Researcher: The surface this nanobody covers is mostly beta strand, on a DUF2442 domain-containing protein from Pseudomonadota.

The target sequence is: MPSQTATQENSAAGVIPAAPWRIQAVTVLPDFKLAVSFRDGTAGIVDCSRILSSDNPGIYTPLASQDFFNQVSVELGVLTWPNGADLDPGWLHEELSREKQWSVPF

The starting nanobody is: DVQLVESGGGLVQAGGSLRLSCAASGFTFSEVSMYWGRQAPGKGREWVSGIIVNVNVTAYASSVKGRFTISRDNAKNTLYLQMNNLKPEDTALYYCARLKGPNGTTDEDYYWGQGTQVTVSS

Computed backbone of the complex, before any changes:
């Protein structure tokens, strides 16, 4: 399982479109899930429902409120909530490249 | 011009089935995610189901999971919603939709069709 301290990874093989992990679109789905698509055509579902049972999730705590969760937006290719919480797009891209649906471990 | 035209609605008894269709034009259908929403009398519009572009992944509101199935036929530019075991609570005007821009969080973020009426009698 990748555990990344950096938010982005570039391919080592020649020129690639900048930041293929930049998120192009997000749709809020029921049950604290997000449909996410990336500029390179990668897409899938990010399952945020673990927030409902997470112990001490820090800045993500407000995401357990449906009204707050629904305020997500794509800001410069990054999923961002009004309190400044975000999800690392490189991590999302990596996981959704492996599986079409992935649960965030809050 | 984006056009979404729903059809297949009607009157059906509880426990019955209907299949809705949405004919799409004015955009490259195969390159976008597509959604169904519904609006019951006196209520706001609610999200029902979605099918994600480039992957074979679908999602459903909890109230319809297990009873409704979304699918698409890219060759016919058509989105479908198969509705089984219908309940009076499913009575609503059903719309298909696609995103206008990058954020799908409010009704104004989508292009919507005119809707097709589904009425489920008890």

How do they meet?

Modeller: The binder's CDR3 hydrogen-bonds to the target strand at V26 and V28, while CDR2 covers the patch around target A35, A43 and I45. Numbering is sequential along each chain, not by an antibody scheme. All structures and binding outcomes here are computational estimates, not measurements.

Researcher: What does G104I do in CDR3?

Modeller: Computed binding goes down sharply. Binder G104 makes backbone-to-backbone hydrogen bonds with target V26 and V28, and the isoleucine variant has no reliable placement. Backbones this close probably leave little room for a side chain.

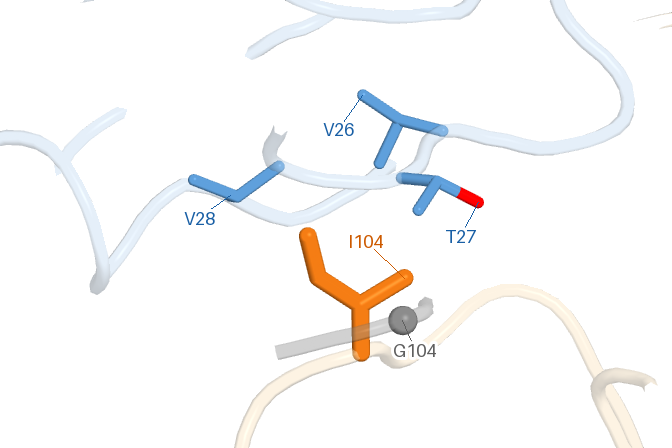
G104I overlaid on the earlier pose, with the old residue gray, the new one orange, and target V26, T27 and V28 blue. Here and below, any dashes link polar atoms that lie close in one sampled model; only those that persist from model to model count as bonds in the text.

Researcher: And N103H, next door?

Modeller: The modelled interaction gets weaker. Binder N103 rests against target S73 and hydrogen-bonds to the V74 backbone. With histidine the pose is uncertain; its ring may not reproduce the amide's bonding geometry.

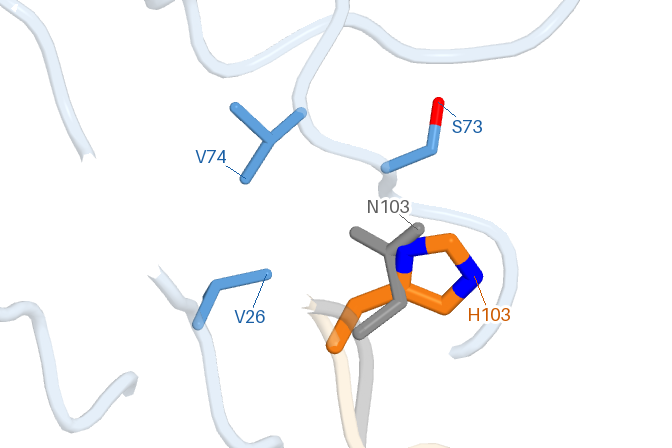
N103H beside target V26, S73 and V74.

Researcher: What about Y110T, further along CDR3?

Modeller: It is predicted to weaken binding greatly. Binder Y110 only grazes target T27, yet the threonine variant cannot be placed with confidence. That faint contact doesn't explain so large a loss.

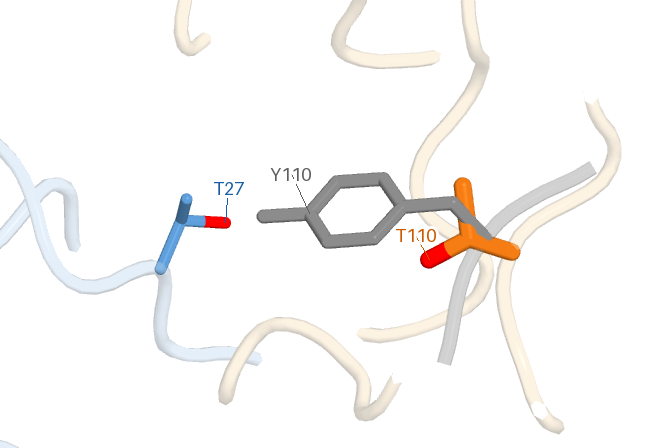
Y110T overlaid on the earlier pose, near target T27.

Researcher: How does V53N in CDR2 fare?

Modeller: Computed binding goes up. Valine hardly reaches target A43, whereas asparagine settles against it. A polar amide may also suit the nearby target backbone better. V53N joins the parent sequence, the best design so far and the baseline for each trial.

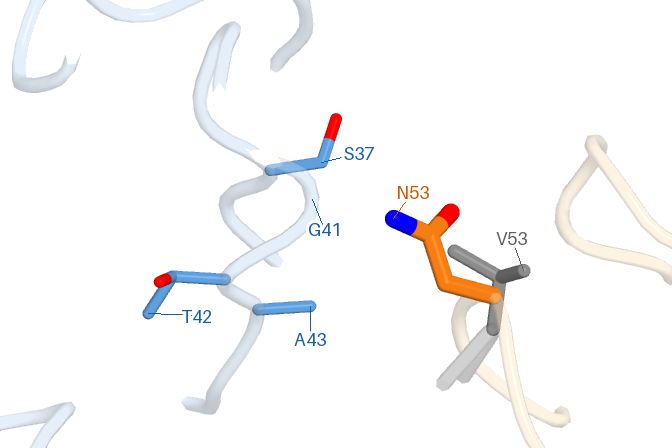
V53N with target S37, G41, T42 and A43.

Researcher: What happens with T105N in CDR3?

Modeller: The modelled interaction gets stronger. In the current parent sequence, T105 lies against target V28; asparagine instead hydrogen-bonds to the backbone of target N70 and V72, plausibly because its amide reaches further than a threonine hydroxyl. Binder V57 also gains contact with target A43. This mutation is kept.

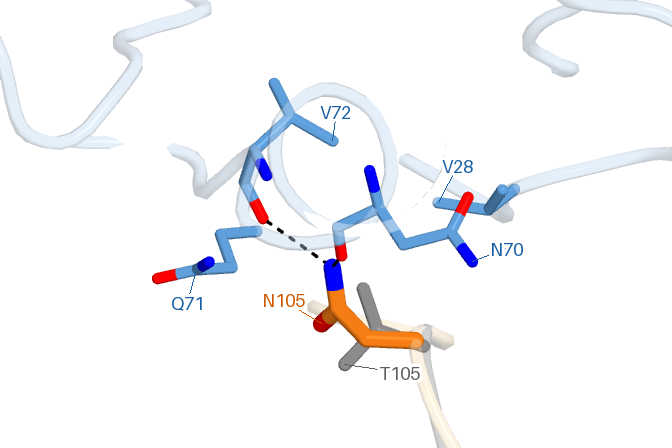
T105N with target V28, N70, Q71 and V72.

Researcher: What does arginine do in CDR3, as N103R?

Modeller: Computed binding drops steeply. No dependable pose replaces the one where asparagine meets target S73 and V74. A long, charged side chain seems ill suited to that short-range backbone bond.

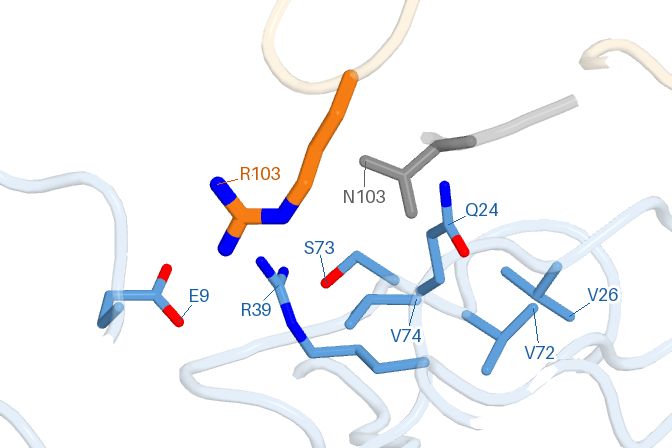
N103R overlaid on the earlier pose, with target residues including S73 and V74.

Researcher: And I52M in CDR2?

Modeller: The modelled interaction gets much weaker. Binder I52 sits against target A35 and A43, and methionine leaves the docking uncertain. Both are hydrophobic, so isoleucine's compact, branched shape may be what suits these small alanines.

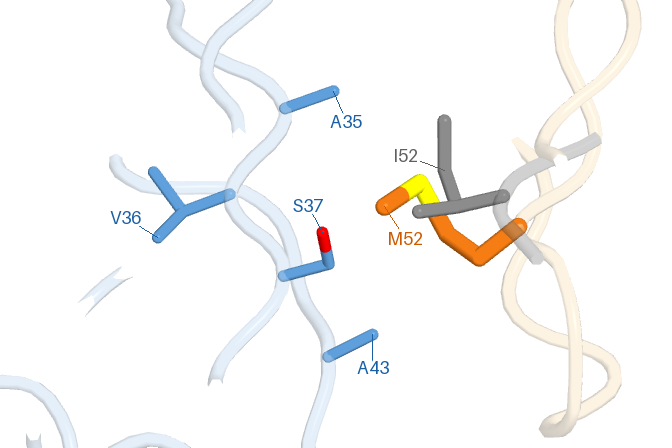
I52M with target A35, V36, S37 and A43.

Researcher: What about V57A, in the same loop?

Modeller: This is predicted to weaken binding severely. Binder V57 contacts target A43, G44, I45 and K100. Alanine is probably too short to cover that patch, and the variant finds no convincing position.

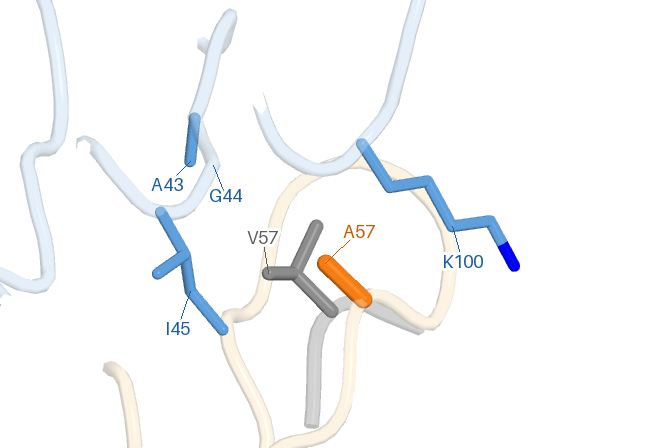
V57A with target A43, G44, I45 and K100.

Researcher: Back in CDR3, how does G104A do?

Modeller: Computed binding falls a long way, and the pose becomes unreliable. Even a methyl group appears to disturb the backbone pairing with target V26 and V28, through crowding or by restricting a bend that glycine allows.

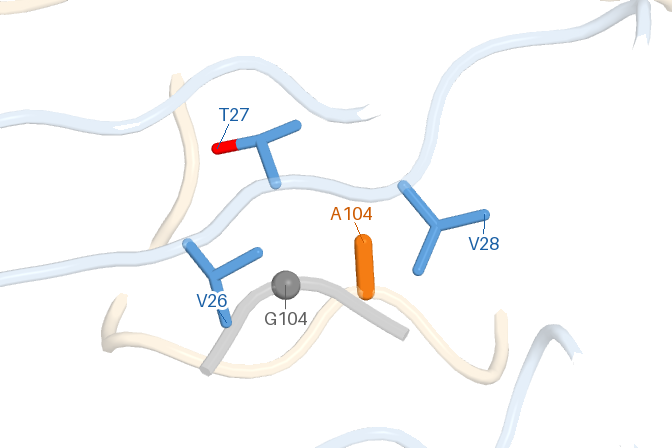
G104A beside target V26, T27 and V28.

Researcher: What comes of I52R in CDR2?

Modeller: A far weaker modelled interaction, with no trustworthy placement. Arginine would bring bulk and charge to where isoleucine covers target A35 and A43, whose nonpolar side chains cannot compensate for burying a charge.

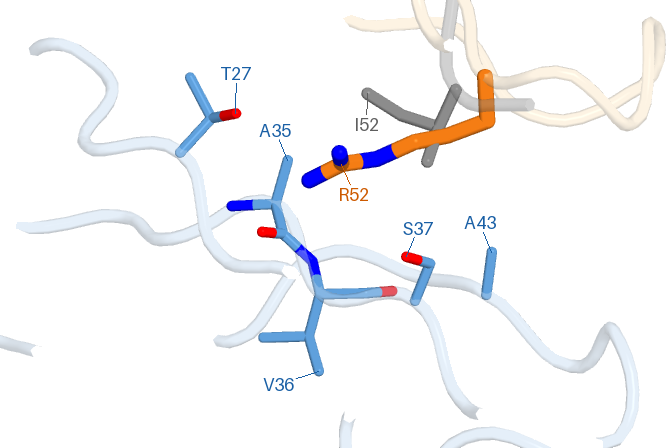
I52R overlaid on the earlier pose, with target residues including A35 and A43.

Researcher: And V55W, also in CDR2?

Modeller: Computed binding goes down. Valine just brushes target G41 and A43; tryptophan lies across G41, T42 and A43 and hydrogen-bonds to the G41 backbone. However, binder V57 loses contact with target A43 and G44. The large ring may gain its contacts at a neighbour's expense, and the parent sequence keeps V55.

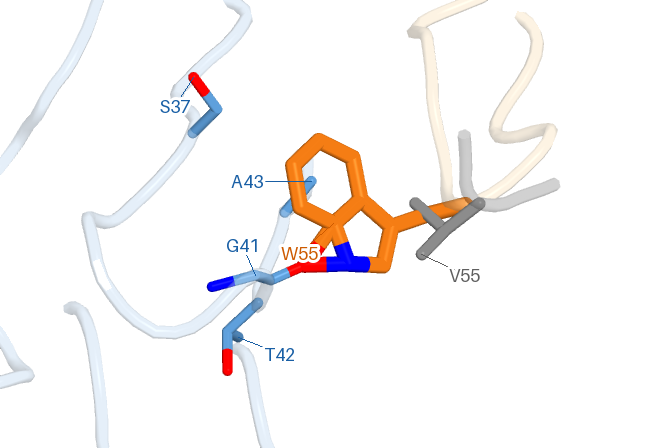
V55W with target S37, G41, T42 and A43.

Researcher: What does N103D do in CDR3?

Modeller: It is predicted to weaken binding. The binder adopts a different pose, and aspartate holds no consistent target contact where asparagine had S73 and V74. The two are similar in size, but aspartate is charged and its side chain cannot donate a hydrogen bond, which suggests the neutral amide matters.

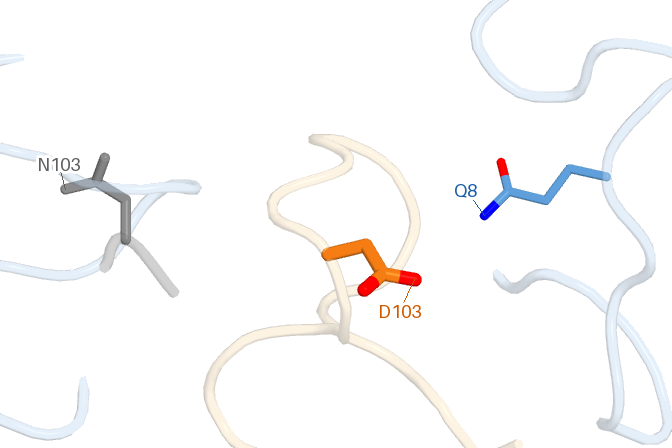
N103D near target Q8, with the old binder overlaid on the new pose.

Researcher: And N103Y at that position?

Modeller: The modelled interaction gets far weaker, leaving no clear pose. Tyrosine can donate a hydrogen bond, but from the tip of a large ring, probably out of position for the target V74 backbone that asparagine reaches.

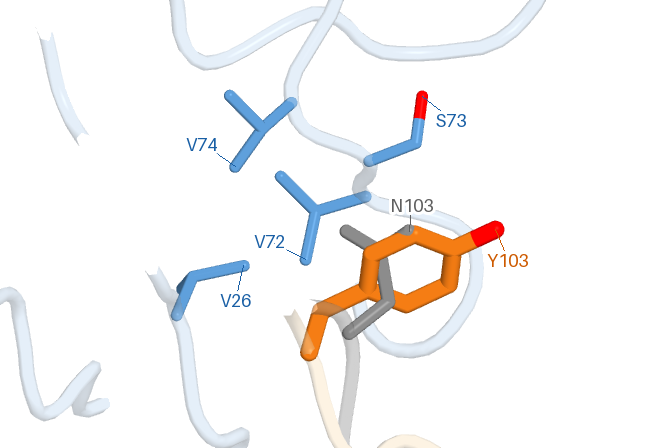
N103Y with target V26, V72, S73 and V74.

Researcher: How about G104L?

Modeller: Computed binding goes down heavily, and the placement is again doubtful. Leucine behaves like isoleucine and alanine, supporting the inference that pairing with target V26 and V28 depends on glycine.

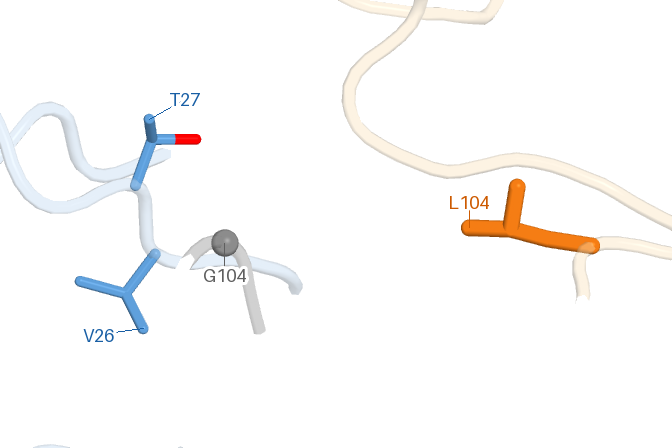
G104L overlaid on the earlier pose, beside target V26 and T27.

Researcher: What does N105D do, one residue along?

Modeller: It is predicted to weaken binding greatly, with no reliable pose. Binder N105 probably donates hydrogen bonds to the backbone carbonyls of target N70 and V72. Aspartate would instead face those oxygens with a negative charge.

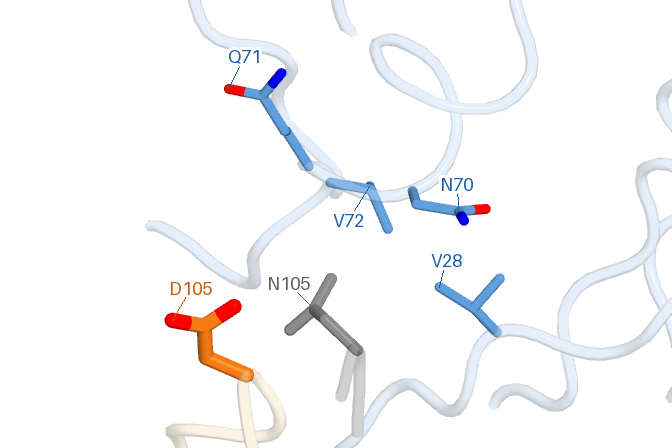
N105D overlaid on the earlier pose, with target V28, N70, Q71 and V72.

Researcher: And Y110F in CDR3?

Modeller: Computed binding goes up, and the mutation is kept. Tyrosine only skims target T27, while phenylalanine rests against it. Together with Y110T, this suggests that the aromatic ring is useful and fits better without its hydroxyl.

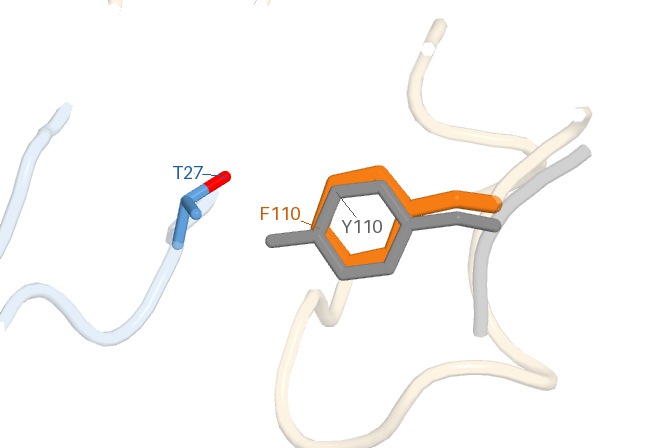
Y110F beside target T27.

Researcher: Which design is best overall?

Modeller: The one carrying V53N+T105N+Y110F. Its predicted binding is far stronger than that of the starting nanobody, and its interface is modelled with confidence. In this complex, binder N53 also hydrogen-bonds to the backbone of target G41.

Its sequence is: DVQLVESGGGLVQAGGSLRLSCAASGFTFSEVSMYWGRQAPGKGREWVSGIINNVNVTAYASSVKGRFTISRDNAKNTLYLQMNNLKPEDTALYYCARLKGPNGNTDEDFYWGQGTQVTVSS

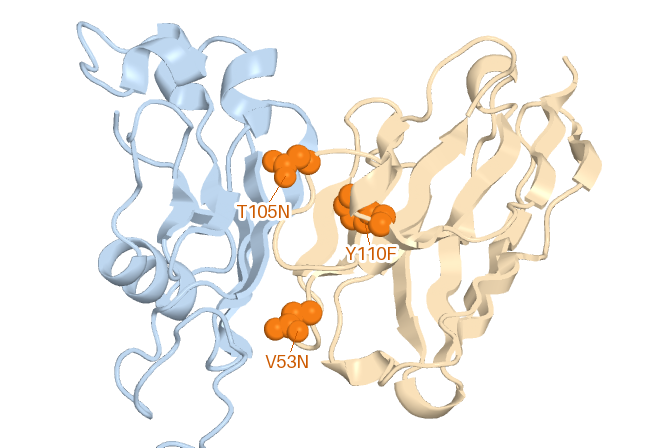
The whole final complex, with the target pale blue, the binder pale orange and the side chains of V53N+T105N+Y110F as orange spheres.

Researcher: So what does this target want from a binder?

Modeller: The predictions favor hydrogen bonds to the target's backbone. In CDR3, binder P102 and G104 pair with the target strand at V26 and V28, while neutral amides at binder 103 and 105 reach the backbone of target V74, N70 and V72. Binder N53 does likewise at target G41.

Around those bonds, they favor closely fitted hydrophobic side chains: branched I52 on target A35, V57 on target I45 and K100, and aromatic F110 on target T27. Binder Y35 also meets target T27, and framework W47 covers target L29 and P30, though no trial tests either.

The predictions argue against adding a side chain at binder 104, replacing the amide at 103, or putting a negative charge at 105. They also disfavor long, flexible residues at 52, shrinking 57, removing the ring at 110, and tryptophan at 55, where extra local contacts come with weaker computed binding.